A binder for this site on an MGMT family protein from candidate-phyla bacteria had to solve a problem of mixed chemistry. Two phenylalanines, a leucine and an alanine offered nonpolar surface to bury, but they lay among charged side chains, serines and backbone groups, which give up their water reluctantly unless offered other partners.

Target sequence: MQNEPSALKKFAPDVFEYLTTIPKGKVTTYGQIARDLFLSTPRLVGKILHQNPDSSQFPCHRVVFSDGRLAPGYAFGGAKVQEQKLRAEGVIFKKNKVDLSKCLF

Starting binder, a helical miniprotein of 69 residues: SEEELRRLLDRHRRMVDFLERLQRFFGELVEERRRGGGVDREDIEEVHRQIMYMRREIAENEEEIIRAL

The two are predicted to dock like this:
């Protein structure tokens, strides 16, 4: 159940393509990607993003939780590295969360 | 509003396109299984469930389009 192959991973390229549309200084959420790409759950999006082959090409650091929290399991260095990348891009934070009212794509 | 209607129509087009891709994939999996490939029935059933989900979502979006007219 946890790591069972899913036929729907056939559509992983759609997720990586979606990432390229998120501009610097903006973020989206796992749930928003799932809704926009018609995937059944945000969890599937998370699994796909964790398999990102190239963080410079596919900016998965711009994906956060629905309340603005960062990903402790961000594949390229955890929440601290994700925060550093987002701040360098001009993303605004409120405490330890992205300010979604200003930065949601 | 007109902006809302335009957004709903764009969403409808994208959903219909994805449904067509799912249906094509469904047929590909069935053919692969018939040829003795490694496609499980569960893979086909998963795609079918997603197709059914998409049909419900399209119908709901169409109702929203109608309400936005």
């Amino acid at each position: 159940m946890q790591n069972e192959p899913s036929a729907l991973k056939k559509f992983a390229p759609d997720v990586f393509e979606y990432l390229t549309t998120i501009p610097k200084g903006k973020v989206t959420t796992y749930g928003q990607i799932a809704r926009d790409l018609f995937l059944s759950t945000p969890r599937l999006v998370g699994k796909i993003l964790h398999q990102n082959p190239d963080s410079s090409q596919f900016p998965c650091h711009r994906v956060v939780f629905s309340d603005g929290r960062l990903a402790p399991g961000y594949a390229f260095g955890g929440a601290k590295v994700q925060e550093q990348k987002l701040r360098a891009e001009g993303v605004i934070f409120k405490k330890n969360k992205v300010d979604l009212s200003k930065c949601l794509f | 509003s007109e902006e809302e209607l335009r957004r709903l129509l764009d969403r409808h087009r994208r959903m219909v396109d994805f449904l067509e891709r799912l249906q094509r994939f469904f047929g590909e999996l069935v053919e692969e299984r018939r040829r003795g490939g490694g496609v499980d029935r569960e893979d086909i059933e998963e795609v079918h469930r997603q197709i059914m989900y998409m049909r419900r979502e399209i119908a709901e979006n169409e109702e929203e389009i109608i309400r936005a007219l």

Nothing was measured: all structures and effects on binding were a model's predictions.

At the outset, the binder's first helix lay across target Phe11 and Phe38, while its second met target Ser6, Ala7 and Leu8 and also reached Phe38. Each mutant was made from the best design so far, called the template, and compared with it. Below, residues belong to the binder unless assigned to the target.

## Mutant 1: F25D/E46L

Phe25, in the first helix, rested against target Ala7, Lys10 and Phe11. Glu46, in the second, touched target Leu8 and hydrogen-bonded to target Ser6 and the Ala7 backbone. The mutant came out far behind in the prediction and could not be placed reliably on the target. Putting a charge on a nonpolar patch and removing a hydrogen-bond acceptor could each have been responsible.

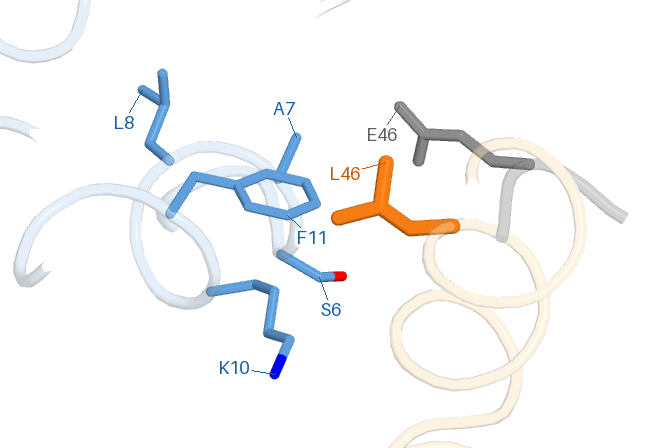
E46L beside target Ser6, Ala7 and Leu8, with the old side chain gray, the new one orange and target residues blue. The close-ups each come from a single predicted structure, whose polar contacts are dashed; a bond that most other predictions lack is treated as absent in the text.

## Mutant 2: R14Y/L22M

Both mutations fell in the first helix, where Arg14 lay against target Phe38 and hydrogen-bonded to the target's Asp36 backbone, and Leu22 touched target Phe11. The prediction put this pair behind the template, with no dependable binding geometry. Tyrosine may have been unable to reproduce arginine's backbone bond, though the more flexible methionine could also have contributed.

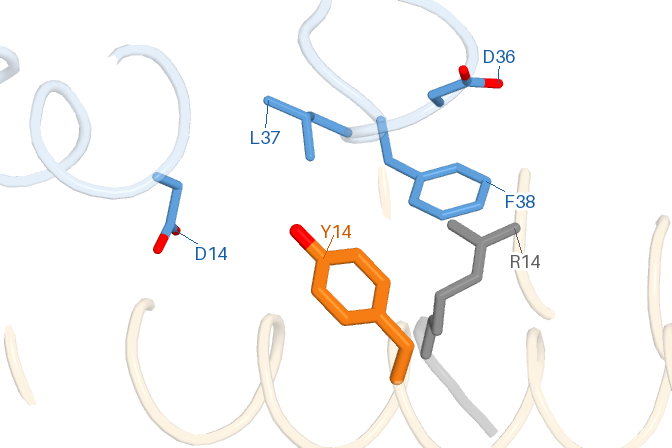
R14Y near target Asp36, Leu37 and Phe38.

## Mutant 3: F18L/D43M

Phe18, in the first helix, bridged target Phe11 and Phe38, while Asp43, early in the second, touched target Ala7. This mutant came out behind, and its modelled position was uncertain. Leucine is hydrophobic but may have been too small to span both rings; its effect could not be separated from the methionine's.

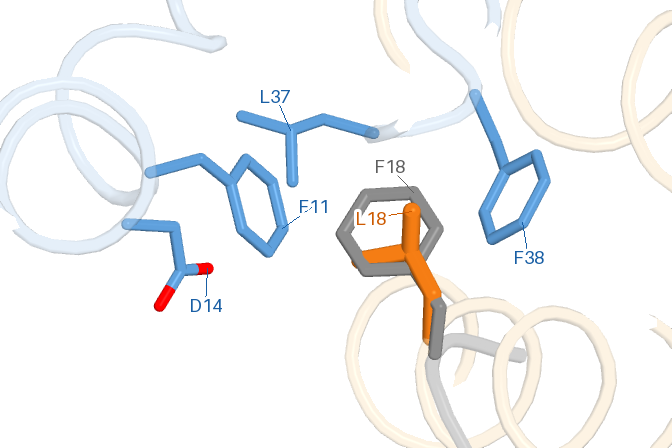
F18L with target Phe11 and Phe38.

## Mutant 4: Q50A/M54L

In the second helix, Gln50 touched target Leu8 and hydrogen-bonded to the backbone of target Phe38, a residue that Met54 also contacted. The double mutant fell far behind in the prediction, without a well-defined complex. Alanine could not supply that hydrogen bond, and leucine's branched end may have fitted poorly beside the target ring.

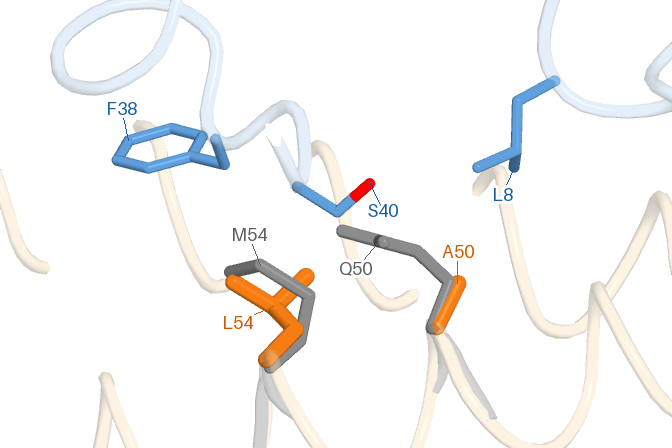
Q50A/M54L laid onto the template's pose, near target Leu8, Phe38 and Ser40.

## Mutant 5: L22V/E46L

Here Leu22, against target Phe11, was shortened, and Glu46, the hydrogen-bond partner of target Ser6 and Ala7, again became leucine. The result ranked behind the template, and no trustworthy contacts emerged. Two setbacks involving E46L suggested that the glutamate's bonds mattered, although neither tested it alone.

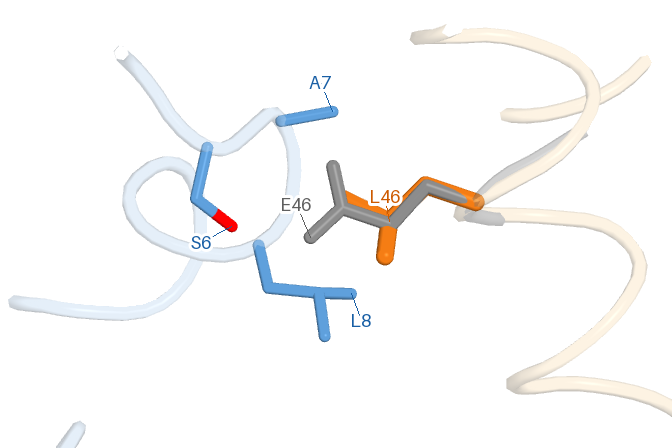
E46L superimposed on the template's pose, beside target Ser6, Ala7 and Leu8.

## Mutant 6: D43Q/Q50E

These mutations moved a negative charge along the second helix, from Asp43 beside target Ala7 to the place of Gln50, which met target Leu8 and the Phe38 backbone. The mutant came out ahead in the prediction and became the template.

Gln43 still touched target Ala7. Glu50 kept the contact with target Leu8 but now hydrogen-bonded to both the side chain and backbone of target Ser40, against which Tyr53 also settled. A carboxylate can accept bonds from a hydroxyl and a backbone NH together, a plausible source of the gain, though Gln43 may have shared in it.

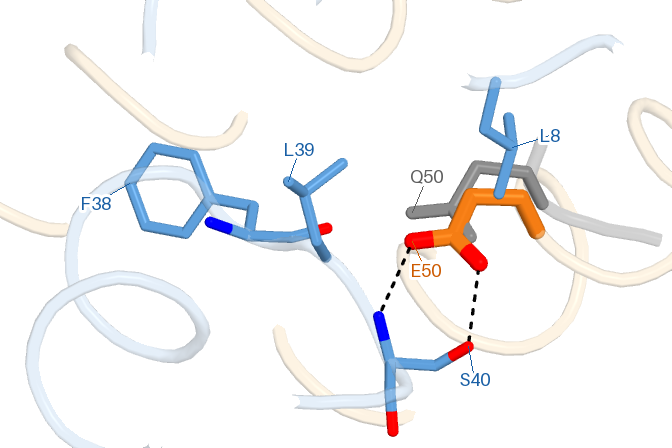
Q50E among target Leu8, Phe38, Leu39 and Ser40.

## Mutant 7: V47F/Y53N

Val47, in the second helix, only grazed target Ala7 and Leu8, and Tyr53 leaned on target Ser40. With both replaced, the design came out far behind and had no settled placement. The space over Val47 may have been too shallow for a ring, while asparagine offered the target serine less cover than tyrosine.

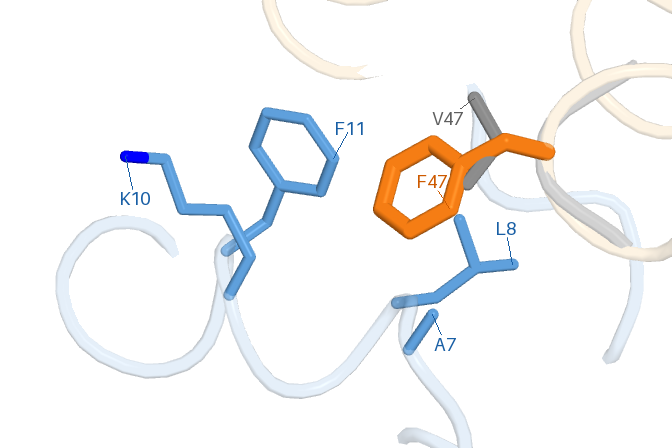
V47F laid onto the template's pose, near target Ala7, Leu8 and Phe11.

## Mutant 8: R21E/D40N

Arg21, in the first helix, lay against target Phe11 and formed a salt bridge with target Asp14. Asp40, in the connecting loop, touched the like-charged target Glu4. The prediction placed this mutant far behind, leaving its contacts unresolved. Turning a salt bridge into a pair of acids probably outweighed any relief from neutralizing Asp40.

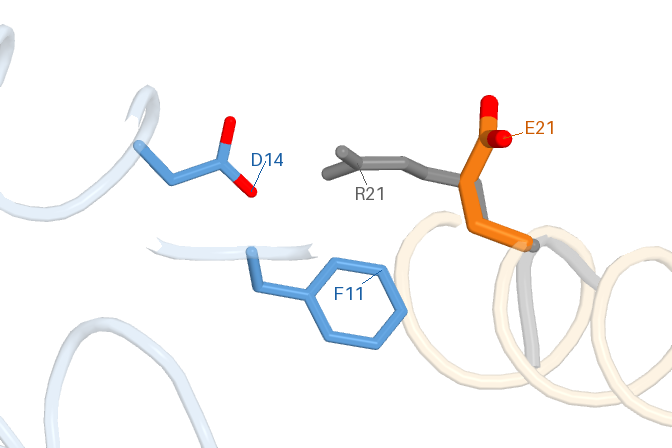
R21E overlaid on the template's pose, with target Phe11 and Asp14.

## Mutant 9: R21N

This time Arg21 alone was changed, putting a short, neutral amide opposite target Phe11 and Asp14. It too came out far behind, with no reliable complex. Charge reversal was therefore unnecessary for a predicted loss, which implied that arginine's positive charge, its long reach, or both supported the interface.

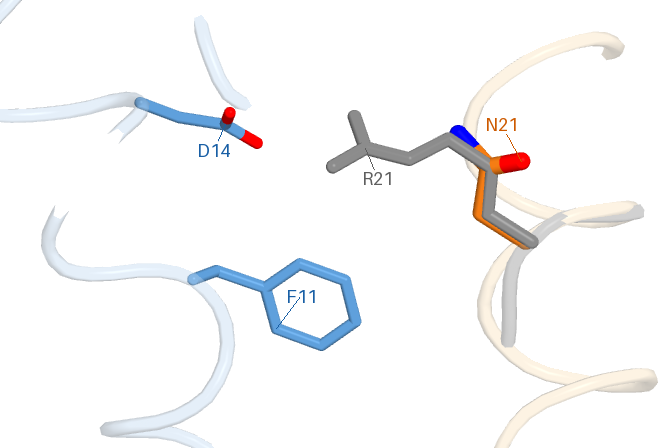
R21N laid onto the template's pose, with target Phe11 and Asp14.

## Mutant 10: F25A/Q43D

Phe25 lost the ring that covered target Ala7, Lys10 and Phe11, and Gln43, beside target Ala7, reverted to aspartate. The mutant finished behind in the prediction.

Ala25 scarcely reached target Lys10 and Phe11, while Asp43 still met target Ala7. Glu46 lost its packing against target Ser6 and its bond to the target's Ala7 backbone. New contacts, a salt bridge from Glu28 to target Lys10 and Glu50 against target Leu44, did not compensate. Removing the ring may have shifted the binder's seating, although the reversion could also have played a part.

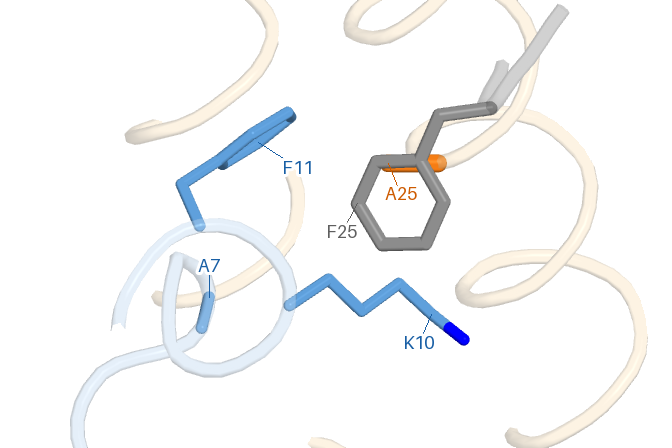
F25A facing target Ala7, Lys10 and Phe11.

## Mutant 11: Q23R/D40T

Gln23, in the first helix, had no lasting contact with the target, whereas Asp40 held its negative charge against target Glu4. This pair came out ahead, and both mutations entered the template. Thr40 still touched target Glu4, and Arg23 found no steady partner. Relief of repulsion was the simplest explanation, but an indirect effect of Arg23 on helix stability or net charge remained possible.

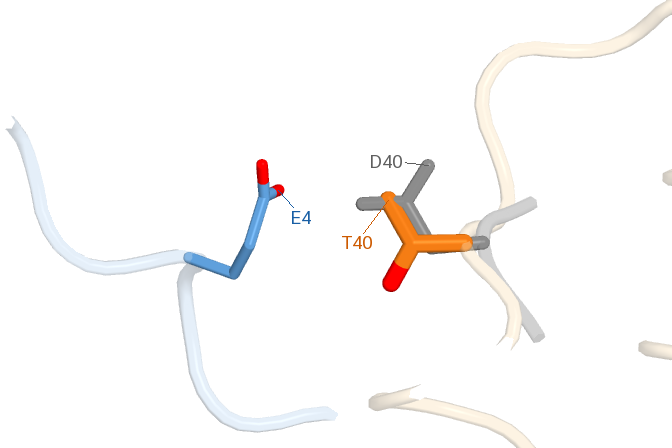
D40T next to target Glu4.

## Mutant 12: V47W/M54L

Val47, at the fringe of target Ala7 and Leu8, became tryptophan, and Met54, against target Phe38, became leucine. In the prediction the mutant trailed far behind and lacked a credible binding arrangement. Crowding at position 47 would fit both aromatic substitutions tried there, but M54L had also appeared in an earlier large loss.

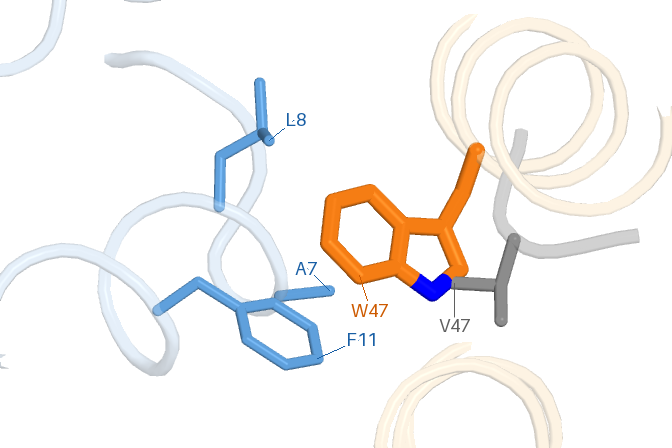
V47W near target Ala7, Leu8 and Phe11.

## Mutant 13: F18V/E50K

Phe18 had spanned the two target phenylalanines, and Glu50 had accepted hydrogen bonds from target Ser40. Their replacement left the design far behind the template, its position on the target in doubt. Lysine's ammonium group cannot accept hydrogen bonds, and valine has little reach, so both helices probably lost an anchor.

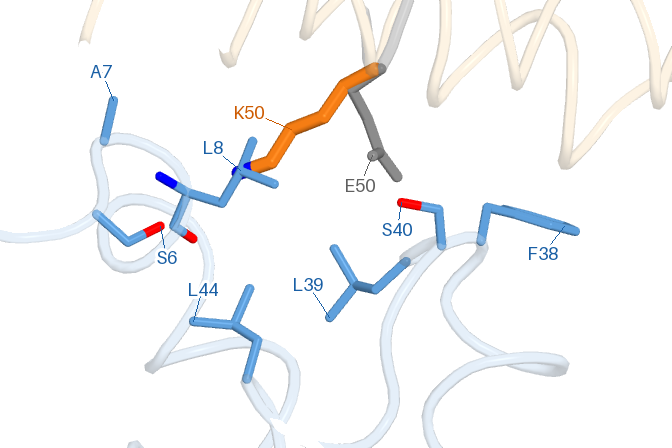
E50K superimposed on the template's pose, near target Leu8, Leu39 and Ser40.

## Mutant 14: M54V

Met54, whose long, flexible side chain lay against target Phe38, was exchanged for compact valine. This single mutation came out far ahead in the prediction and was carried forward.

Val54 only brushed target Phe38, while Arg14 recovered the hydrogen bond to the target's Asp36 backbone seen in the starting design. The contacts did not fully explain so large a gain. Perhaps the shorter side chain let the helices settle around the target ring, which the bulkier leucine tried earlier might not have allowed.

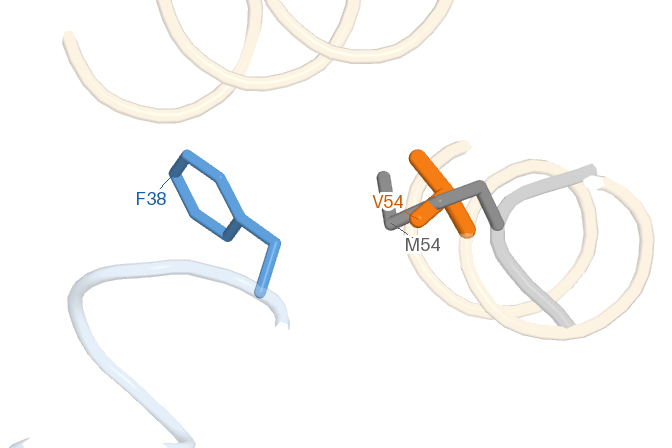
M54V beside target Phe38.

## Mutant 15: V39A/R55L

Neither Val39, in the loop, nor Arg55, in the second helix, touched the target consistently. The mutant came out about level with the template, which was retained. The new side chains likewise made no steady contact, and a hydrogen bond from Gln43 to the target's Pro5 backbone disappeared, apparently at little cost.

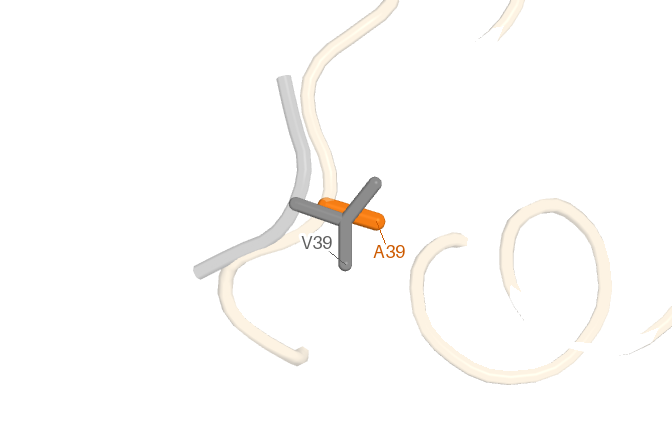
V39A, with no target residue close enough to be drawn.

## Mutant 16: F25D/Y53R

Two aromatic residues became charged: Phe25, over target Ala7, Lys10 and Phe11, and Tyr53, against target Ser40. The prediction put the mutant far behind and gave no dependable placement. As in the first mutant, burying aspartate beside a target ring was probably costly despite the nearby lysine, though Arg53 may have added to the loss.

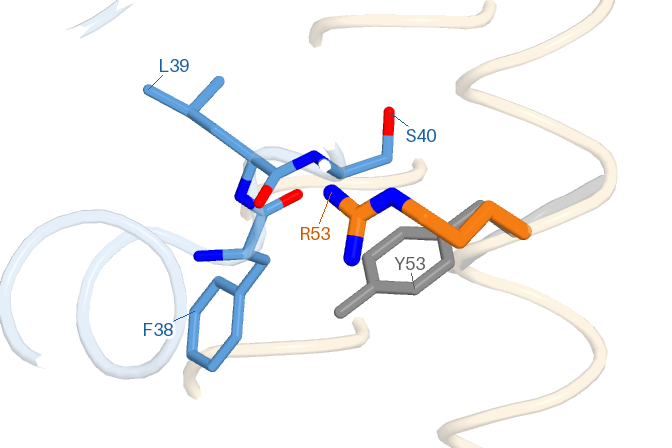
Y53R laid onto the template's pose, near target Phe38, Leu39 and Ser40.

## Mutant 17: R14L/L22S

Arg14 had bonded to the target's Asp36 backbone and flanked target Phe38, while Leu22 had helped cover target Phe11. This mutant came out far behind, with its interface undefined. Leucine's side chain cannot donate a hydrogen bond and serine offers little nonpolar surface, so either mutation could have accounted for the result.

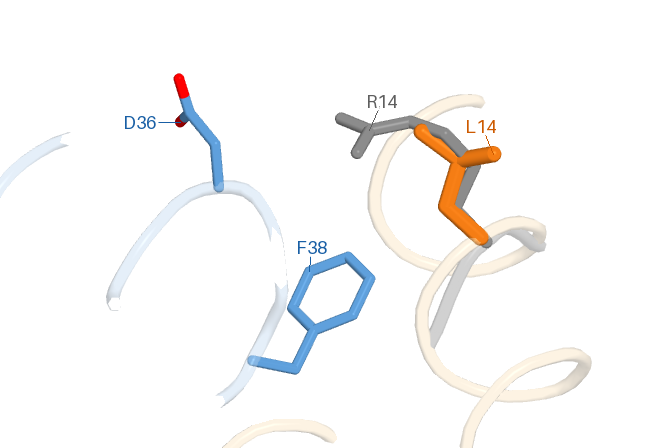
R14L overlaid on the template's pose, with target Asp36 and Phe38.

## Mutant 18: F18S

Phe18, between target Phe11 and Phe38, was replaced by a small, polar serine. The mutant fell far behind in the prediction and could not be positioned with confidence. This mutation isolated position 18, supporting the inference from the leucine and valine mutants that a large ring was needed to join the two target phenylalanines.

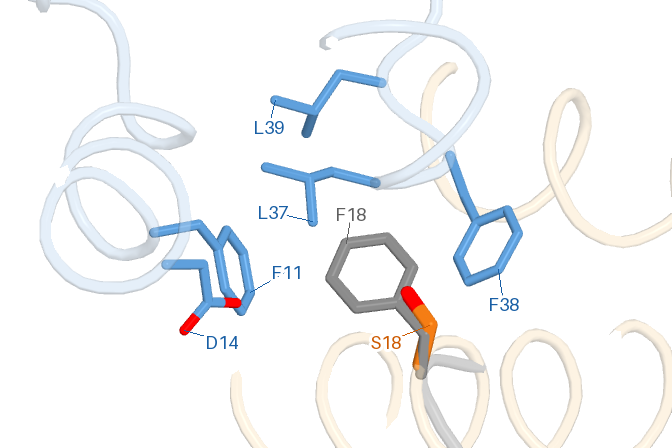
F18S laid onto the template's pose, near target Phe11, Leu37 and Phe38.

## The resulting design

The best design overall was mutant 14, carrying Q23R/D40T/D43Q/Q50E/M54V. It came out far ahead of the starting binder in the prediction, with a confidently modelled interface.

Final sequence: SEEELRRLLDRHRRMVDFLERLRRFFGELVEERRRGGGVTREQIEEVHREIMYVRREIAENEEEIIRAL

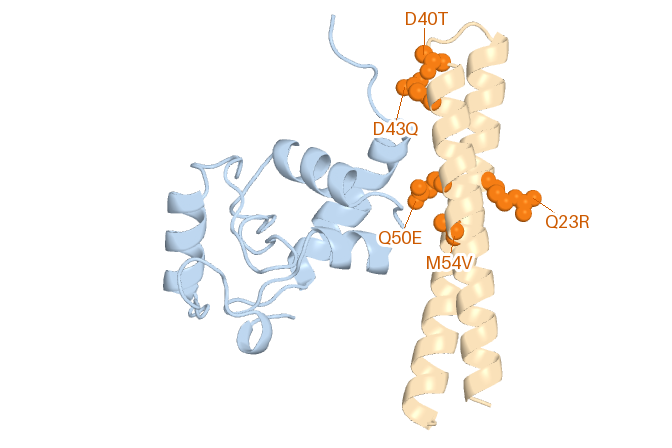
The whole final complex, with the target pale blue, the binder pale orange and side chains that differ from the start as orange spheres.

The predictions favored a first helix that kept a broad nonpolar face: Phe18 between the two target rings, Leu22 and Phe25 on target Phe11, and Met15 on target Phe38. Arginines bordered this face and combined packing with polar bonds, Arg21 to target Asp14, and Arg11 and Arg14 to the backbones of target Arg35 and Asp36, respectively. Arg11 and Met15 were never varied.

On the second helix, they favored hydrogen-bond acceptors facing the target's serines, Glu46 at Ser6 and Glu50 at Ser40, with Tyr53 alongside and compact valines at positions 47 and 54. Neutral polar residues appeared to suit the target's N-terminal stretch, where Thr40 ultimately hydrogen-bonded to target Glu4 and Gln43 to the target's Pro5 backbone.

The predictions disfavored shrinking the binder's interface aromatics or making them polar, replacing Arg14 or Arg21, putting large rings at position 47, and removing the acceptors at positions 46 and 50. Because most mutations came in pairs, the firmest predicted preferences were those tested singly: phenylalanine at 18, arginine at 21, and valine over methionine at 54.